Editing an antibody against a TipAS domain

The target is a TipAS antibiotic-recognition domain-containing protein from Paenibacillaceae.

Target sequence: MREQNEHLKQAYDFDLLESVQIDSEAMNEMASQAAVFMSEMGRALKAGVKHTDEHVFDAIRSHLAFLNQQGHSLSAADFALQTRFFLEDDFHLRMLEGQQTGLAYYLAAAADAYASS

Starting antibody Fv, with heavy (HC) and light (LC) chains each numbered sequentially: VH: EVQLVESGGGLMRPGGSLKLSCAASGFTSINPIMSWVRQTPEKRLEWVAYIDQPLGMAYYADTEKGRFTISRDNAKNTLYLQLSSLKIEDTAMYYCVRLDFPPRLKFYWGQGTSVTVSS VL: DIKMTQSPSSMYASLGERVTFTCKASQDIDGEVSWFQQRPGKSPKTLIYRASNLEDGVPSRFSGSGSGQDYSLTISSLEYEDMGVYFCLQLYSYSLTFGGGTKLELK

Folding the sequences together gives this model.
């Protein structure tokens, strides 16, 4: 309709406009996919997977592709800076440490290694 | 120079829907939390929902019980709040609030957009 | 959720007086409190972040203090422009919550 010529751009927002029927699950799914990434990193840490492991790099690559598909413009170097910020900001550090002890540091080390590869 | 401008408020009957918008400009930080905060007629402030972009998380206060959806269009630098199944207690001034973290925690408040729900 | 309690809901003071607002958290929040002023008809404005840090452009007559569960905002010498409502907010948990506010009125 109304949003056809903007459908791809606004599939997200237009579905919200149409949705009196679009539920909060679509929005929660965006947030959930990012939270899944953080959970995957926490599990890798807990399992003793090295921060330079191919599977860790694959997870970072997929995460950045997802964010960029959603309209972000986040390079690997930008992501490394962002993860370094998580170590410096008590709010974000507390959230990540609550998920898994050492997660903020593991993530920063992995992001730095990924940006250097 | 930095600005947050809300729009989309109005007068609605219970059960109605509105979509609020917040246009942001002039910001350079990459670590924002973008939020909707409402102020009731009794002047109480409530954090309704936010997106923490660095972590890719969205949070919703329990009080809305899944009736509200926060979203962002990064190309337009615009934050949205879809209000659905409106109730009289949703009557409030709705503020767009940005939390930036460089160099320290900093709050930016818009001017607000008014939502009135009455029978 | 962490409950932030501000009481009383209103207080009266004269120009030049020292005024203290209090905010109590339902648990230890490790100084993760911000204070806001809302003048009549305006959006809230940040005064203090992280318990005691003065926001840029805020007059030095404002100060914040406290630890654990108990936090205070002080105006050392009340000016006419300080009338309004004062709110605290905790950022300790991801479930951000405001206090109920305290309205400051001129005697």
């Amino acid at each position: 309709m109304r949003e056809q010529n903007e459908h791809l751009k606004q599939a997200y927002d237009f579905d919200l406009l149409e949705s009196v029927q679009i539920d909060s699950e679509a929005m929660n799914e965006m947030a959930s996919q990012a939270a899944v990434f953080m959970s995957e990193m926490g599990r890798a840490l807990k399992a003793g997977v090295k921060h330079t492991d191919e599977h860790v790099f694959d997870a970072i690559r997929s995460h950045l592709a997802f964010l960029n598909q959603q309209g972000h413009s986040l390079s690997a170097a930008d992501f490394a800076l962002q993860t370094r910020f998580f170590l410096e900001d008590d709010f974000h550090l507390r959230m990540l440490e609550g998920q898994q002890t050492g997660l903020a540091y593991y993530l920063a080390a992995a992001a730095d290694a990924y940006a250097s590869s | 120079e930095v600005q947050l401008v809300e729009s989309g408020g109005g007068l609605m009957r219970p059960g109605g829907s509105l979509k609020l918008s917040c246009a942001a400009s002039g910001f350079t930080s990459i670590n924002p939390i973008m939020s909707w905060v409402r102020q009731t007629p009794e002047k109480r402030l409530e954090w309704v929902a936010y997106i923490d972009q660095p972590l890719g998380m969205a949070y919703y206060a329990d009080t809305e019980k899944g009736r509200f959806t926060i979203s962002r269009d990064n190309a337009k630098n615009t934050l949205y709040l879809q209000l659905s199944s409106l109730k009289i207690e949703d009557t409030a001034m709705y503020y767009c609030v940005r939390l930036d973290f460089p160099p320290r925690l900093k709050f930016y408040w818009g001017q607000g957009t008014s939502v009135t729900v009455s029978s | 959720d962490i409950k932030m309690t501000q009481s009383p809901s209103s207080m009266y003071a004269s120009l030049g007086e020292r005024v203290t607002f209090t905010c109590k958290a339902s648990q230890d929040i490790d100084g993760e409190v911000s204070w806001f002023q809302q003048r009549p008809g305006k959006s809230p404005k940040t005064l203090i972040y992280r318990a005691s840090n003065l926001e840029d452009g805020v007059p030095s007559r404002f100060s914040g203090s406290g630890s654990g569960q108990d936090y205070s905002l002080t105006i050392s010498s009340l000016e006419y422009e300080d009338m309004g409502v004062y709110f605290c907010l905790q950022l300790y948990s991801y479930s951000l919550t405001f206090g109920g506010g305290t309205k400051l009125e001129l005697k």

All structures and binding outcomes here come from computation, not from measurement.

1. What happens with HC I33->L and LC L96->M? Both original residues rest against the target's F91. The pair is predicted to be neutral, so the starting design remains the current lead. The antibody shifts, with HC L33 still on F91 and LC M96 making no steady contact. LC L91 now reaches that ring, which may make up for the loss.

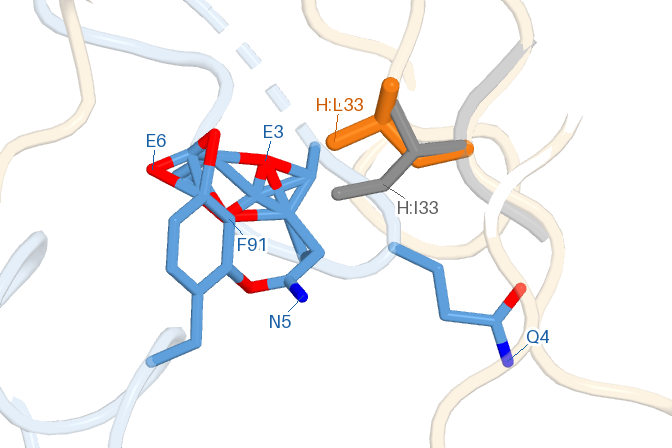
HC I33->L near target F91, with the old binder laid onto the new pose; in the close-ups, old side chains are gray, new ones orange and target residues blue. These views use one predicted model apiece and draw its polar contacts as dashes; the description keeps to bonds found in a majority of the models.

2. How about HC L55->N, HC M57->E and LC Y92->I? HC L55 nestles among the target's F86, H92, M95 and L96, HC M57 has no stable partner, and LC Y92 lies against target R94. Predicted binding is much weaker, and no reliable pose emerges. A polar asparagine probably suits that largely hydrophobic patch badly, though the other two edits could also be responsible.

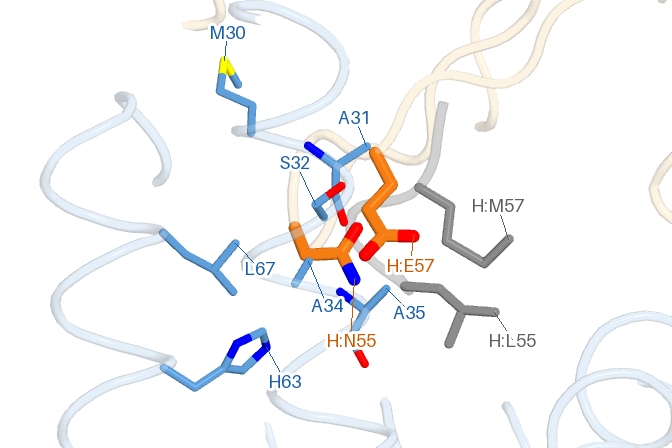
HC L55->N and M57->E laid onto the earlier design's pose, near target residues including M30, A31, A34 and L67.

3. What do HC N31->Y and LC Y94->E do? The asparagine touches the target's F85, while the tyrosine only grazes target F91 and M95. This mutant is a better predicted binder and becomes the current lead. In an adjusted pose, HC Y31 covers both Q82 and F85, and LC E94 just brushes M95. The broad aromatic face is a plausible source of the gain, but neither edit is tested alone.

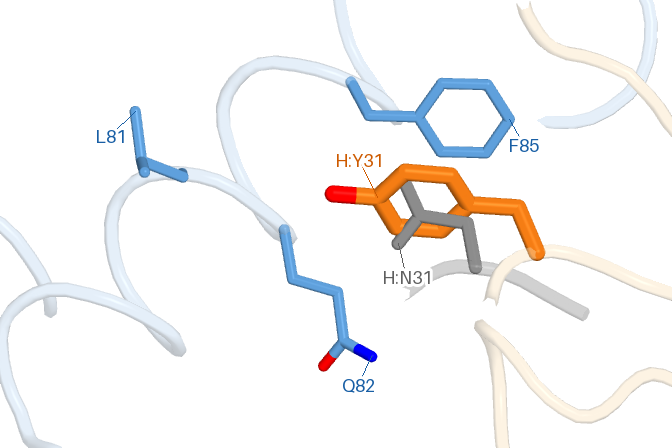
HC N31->Y beside target L81, Q82 and F85.

4. What comes of HC Y31->L with LC L91->V? HC Y31 sits on the target's Q82 and F85, and LC L91 touches target F91 while its backbone hydrogen-bonds to R94. The predicted effect is strongly negative. The antibody cannot be placed with confidence, so there are no new contacts to inspect. Both side chains shrink, which may loosen two parts of the interface at once.

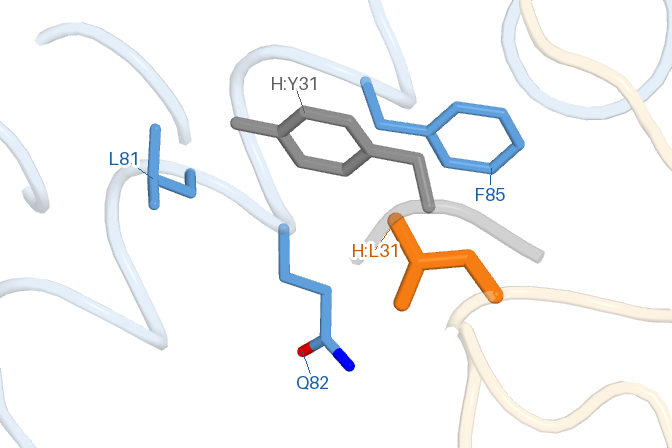
HC Y31->L, shown with target L81, Q82 and F85.

5. And if HC Y31->L is paired with LC Y92->W? Besides HC Y31 on target Q82 and F85, this changes a tyrosine that lies along target R94 and hydrogen-bonds to it through the backbone. The result is a poorer predicted binder. The pose moves, yet both replacements keep the same partners, so the contacts do not explain the drop. The milder loss hints that LC L91->V added to the damage in mutant 4.

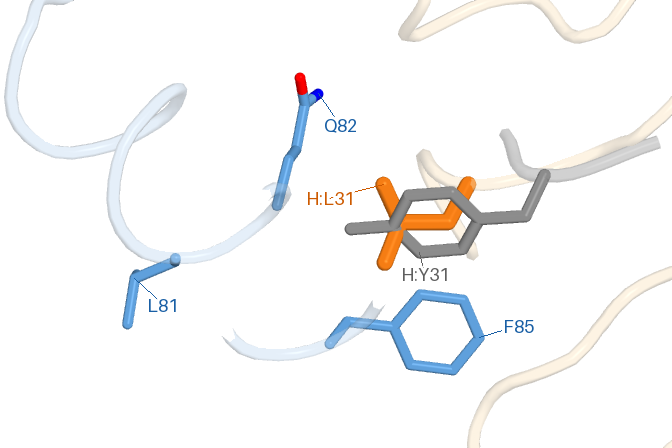
HC Y31->L next to target L81, Q82 and F85.

6. How does the antibody respond to HC Y59->I and LC Y92->D? These tyrosines lean on the target's M95 and R94, respectively. Predicted binding is far weaker, with no dependable pose. Aspartate might seem a natural partner for arginine, but it gives up the flat surface that an arginine can lie against. Losing either ring could account for the result.

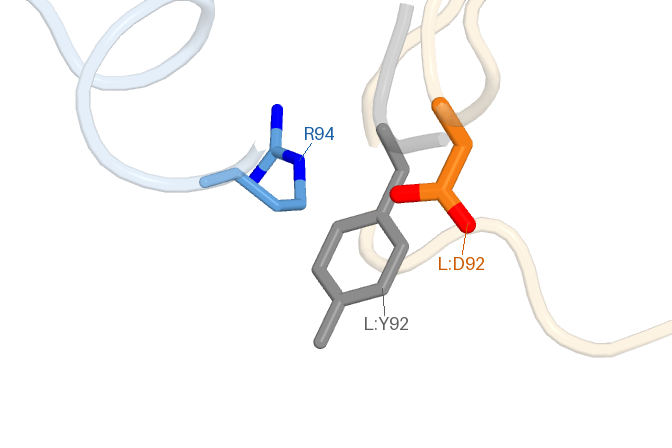
LC Y92->D beside target R94.

7. What about HC Y31->D, HC P54->L and LC E94->D together? HC Y31 contacts the target's Q82 and F85, HC P54 fits against target F85, F86 and H92, and LC E94 skims M95. The combination is predicted to be deleterious. The antibody repositions, leaving HC D31 without a steady partner and HC L54 touching only Q82, while LC D94 still skims M95. Reduced packing on the target's aromatic rings is the likely cost.

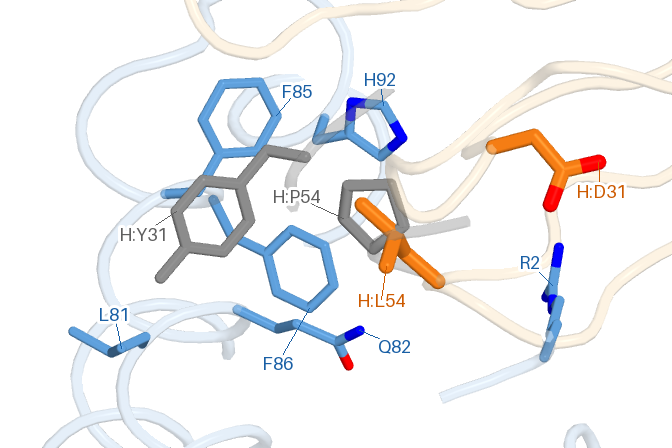
HC P54->L and Y31->D among target residues including Q82, F85, F86 and H92.

8. What does HC P54->A do by itself? The proline touches the target's F85, F86 and H92. Predicted binding is weaker. Alanine keeps both phenylalanines and adds a backbone hydrogen bond to Q82, but no longer reaches H92. Hydrogen bonds from HC N74 to target H72 and from LC L91 to target R94 also disappear. In this version of the loop, proline may help position contacts well beyond its own.

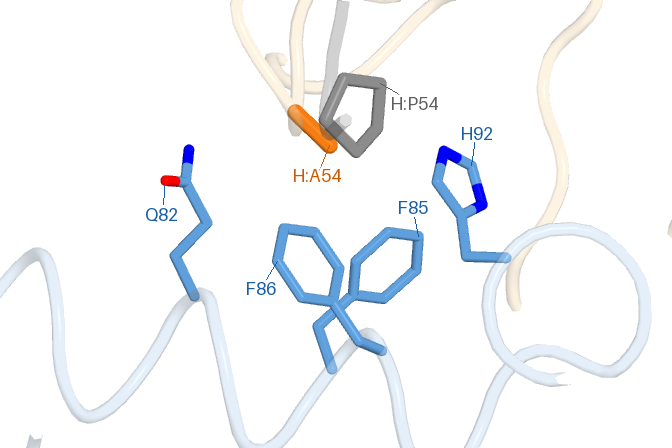
HC P54->A with target Q82, F85, F86 and H92.

9. What follows from HC G56->L? The glycine makes only glancing contact with the target's A31, A34 and A35. The edit is predicted to be neutral and is set aside. Leucine reaches target L67 as the pose shifts. There is evidently room for a hydrophobic side chain in the model, but the rearrangement may cancel what the new contact offers.

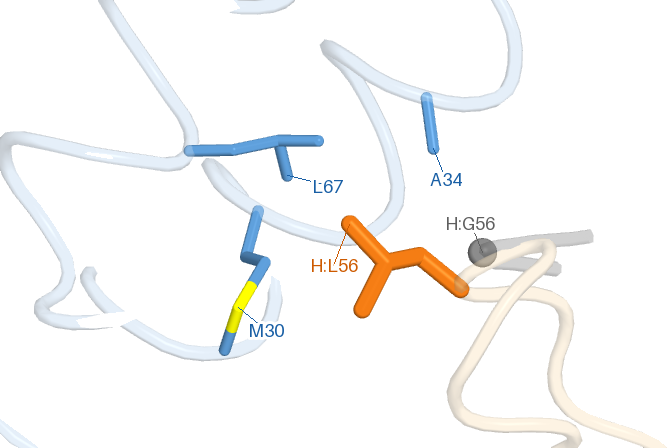
HC G56->L near target M30, A34 and L67.

10. Does HC P32->A make a difference? This proline has no steady contact with the target. The predicted effect is positive, and the mutant takes over as the current lead. Alanine has no stable partner either, but HC M57 now meets target A34, while HC I33 leaves target F91. The benefit is presumably indirect, perhaps because the first HC binding loop settles differently without proline's backbone constraint.

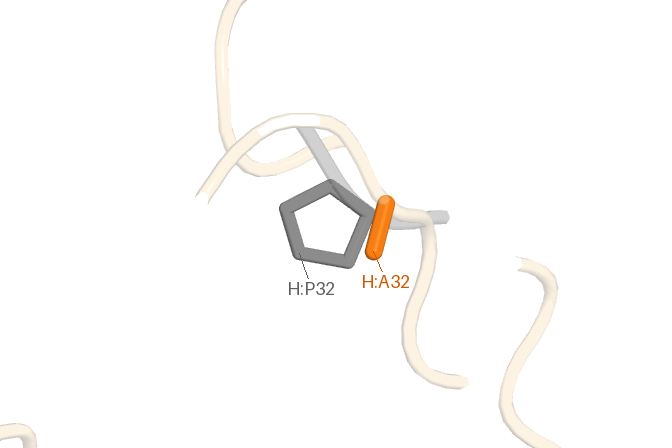
HC P32->A, with no target residue close enough to be drawn.

11. What happens when HC Q53->L, P54->A and G56->L come together? In the current lead, HC Q53 has no lasting contact, HC P54 rests on the target's F85 and F86, and HC G56 grazes target M30, A31 and A34. Predicted binding is stronger, and all three edits are carried forward. HC L53 still lacks a partner, HC A54 touches F86, and HC L56 reaches L67. A few contacts fade, including HC L55 on target L96. Neither P54->A nor G56->L helped alone, so the gain may depend on the combination, on Q53->L or on the earlier P32->A.

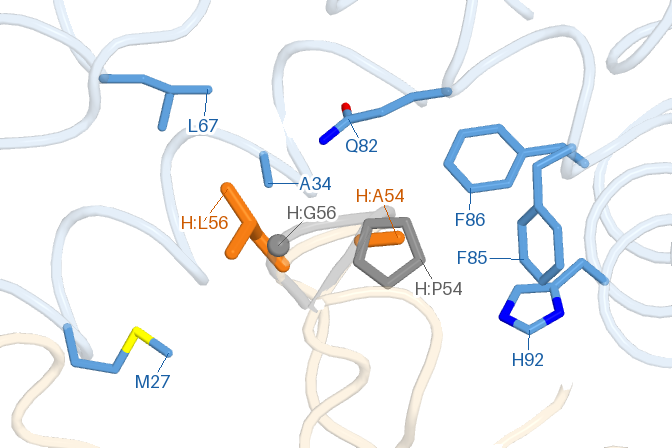
HC P54->A and G56->L amid target residues including A34, L67, F85 and F86.

12. How do HC I30->Q, LC L91->A and LC E94->Q fare? The original residues touch the target's Q82, F91 and M95, respectively. This mutant is a poorer predicted binder. LC Q94 keeps M95, but HC Q30 loses steady contact and LC A91 hardly reaches F91 or R94. Amid other gains and losses, the salt bridge from LC R50 to target D89 breaks. As in mutant 4, shortening LC L91 may be part of the problem.

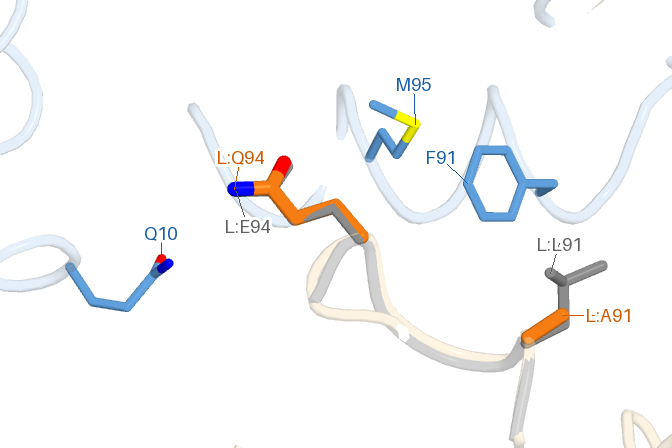
LC E94->Q and L91->A near target F91 and M95, with the old binder laid onto the new pose.

13. What is the effect of HC I33->M and HC A58->I? Neither residue holds a steady contact with the target in the current lead. The pair is predicted to be beneficial, giving a new current lead. In a shifted pose, HC M33 reaches target F91 and HC I58 meets target A31. HC D52 and L55 regain their packing on target H92 and L96, and the HC A54 backbone bonds to Q82, although HC M57 leaves A34 and M38. Added nonpolar reach probably helps, but the credit cannot be divided.

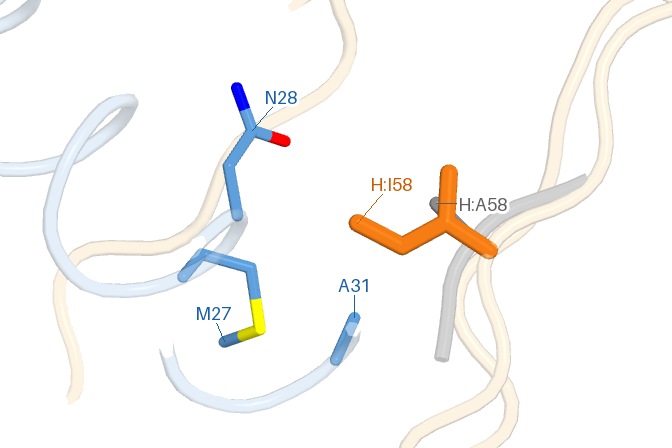
HC A58->I near target M27, N28 and A31, with the old binder laid onto the new pose.

14. What do LC I29->V and LC E32->A bring? LC I29 has no stable partner, while LC E32 packs and forms a salt bridge with the target's R94, close to the like-charged D90. Predicted binding is essentially unchanged, and the current lead stays. LC V29 remains out of steady contact, LC A32 only brushes R94, and LC L91 slips off target F91. However, LC R50 gains a salt bridge to D90. That bridge and the relief of charge repulsion may balance the losses.

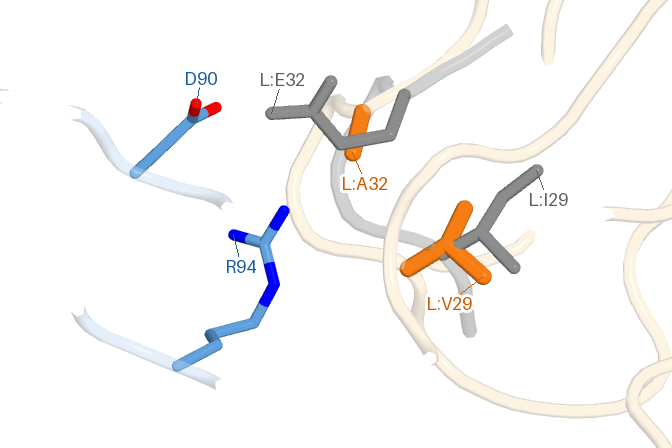
LC E32->A and I29->V, shown with target D90 and R94.

15. And LC E32->A alongside HC Y31->V and HC A54->V? LC E32 pairs with the target's R94, HC Y31 covers target Q82 and F85, and HC A54 touches F86 and bonds to Q82 through its backbone. This is a much poorer predicted binder. The pose moves, HC V31 keeps only F85, and HC V54 adds F85 and H92. The LC contacts change as in mutant 14, where E32->A was tolerated, which points to the HC edits. Losing the aromatic ring and crowding position 54 are both plausible causes.

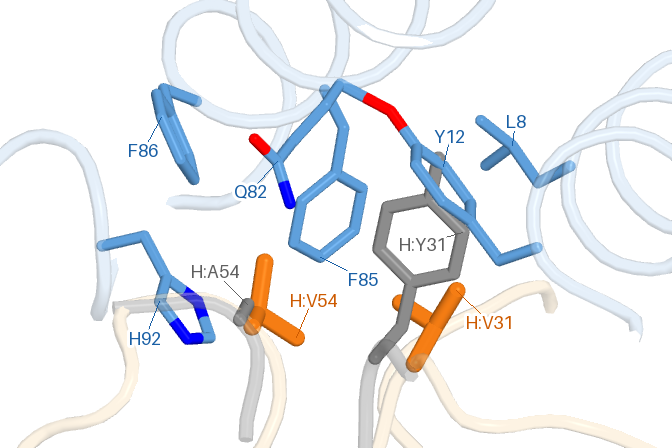
HC A54->V and Y31->V near target Q82, F85, F86 and H92, with the old binder laid onto the new pose.

16. What results from HC D52->Y and LC S93->F? The aspartate packs against the target's H92 and hydrogen-bonds to it, while the serine lightly touches target F91 and M95. The edits are predicted to be strongly deleterious. HC Y52 keeps both interactions with H92, and LC F93 merely grazes M95. The added bulk seems to displace the antibody: HC L56 trades target L67 for M38, HC A54 loses its bond to Q82, and HC F101 leaves D89. LC D30 also moves close to the like-charged target D90.

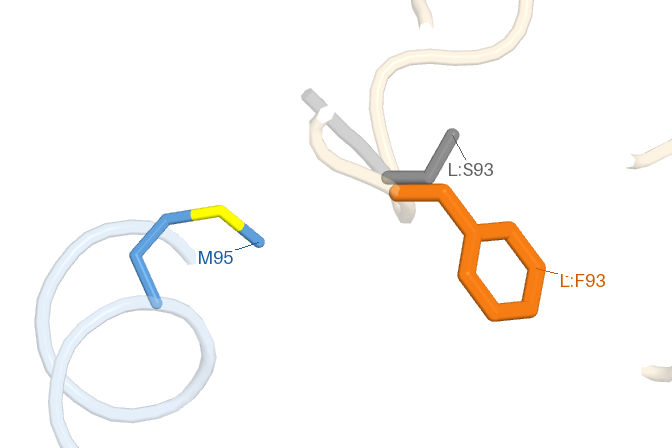
LC S93->F beside target M95.

The best design overall is mutant 13, a far better predicted binder than the start, with a confidently modelled interface. It carries HC N31->Y, P32->A, I33->M, Q53->L, P54->A, G56->L and A58->I, plus LC Y94->E.

Its sequence: VH: EVQLVESGGGLMRPGGSLKLSCAASGFTSIYAMMSWVRQTPEKRLEWVAYIDLALLMIYYADTEKGRFTISRDNAKNTLYLQLSSLKIEDTAMYYCVRLDFPPRLKFYWGQGTSVTVSS VL: DIKMTQSPSSMYASLGERVTFTCKASQDIDGEVSWFQQRPGKSPKTLIYRASNLEDGVPSRFSGSGSGQDYSLTISSLEYEDMGVYFCLQLYSESLTFGGGTKLELK

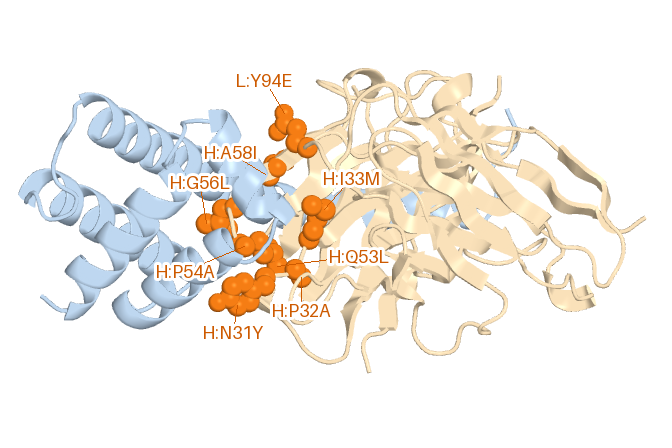
The final complex, with the target pale blue, the binder pale orange and side chains that differ from the start as orange spheres.

What does this target want? The predictions favor nonpolar coverage of its F85, F86, F91, M95 and L96. That means tyrosine at HC 31, leucine at HC 55 and LC 91, and methionine at HC 33, with the unedited HC F101 spanning target F85, D89, F91 and H92. Hydrophobic HC L56 and I58 extend the interface to target A34, L67 and A31. Alanine is favored at HC 32, but at HC 54 only in company with other loop edits.

Among the polar contacts, the predictions favor keeping HC D52 on target H92, LC R50 on target D89 and LC Y92 along target R94, while the LC E32 salt bridge looks dispensable. They argue against shrinking HC Y31 or LC L91, making HC 55 polar, replacing HC Y59 or LC Y92, and adding bulk at HC 52, HC 54 or LC 93. Those warnings all come from combined edits, so each is less certain for a single position.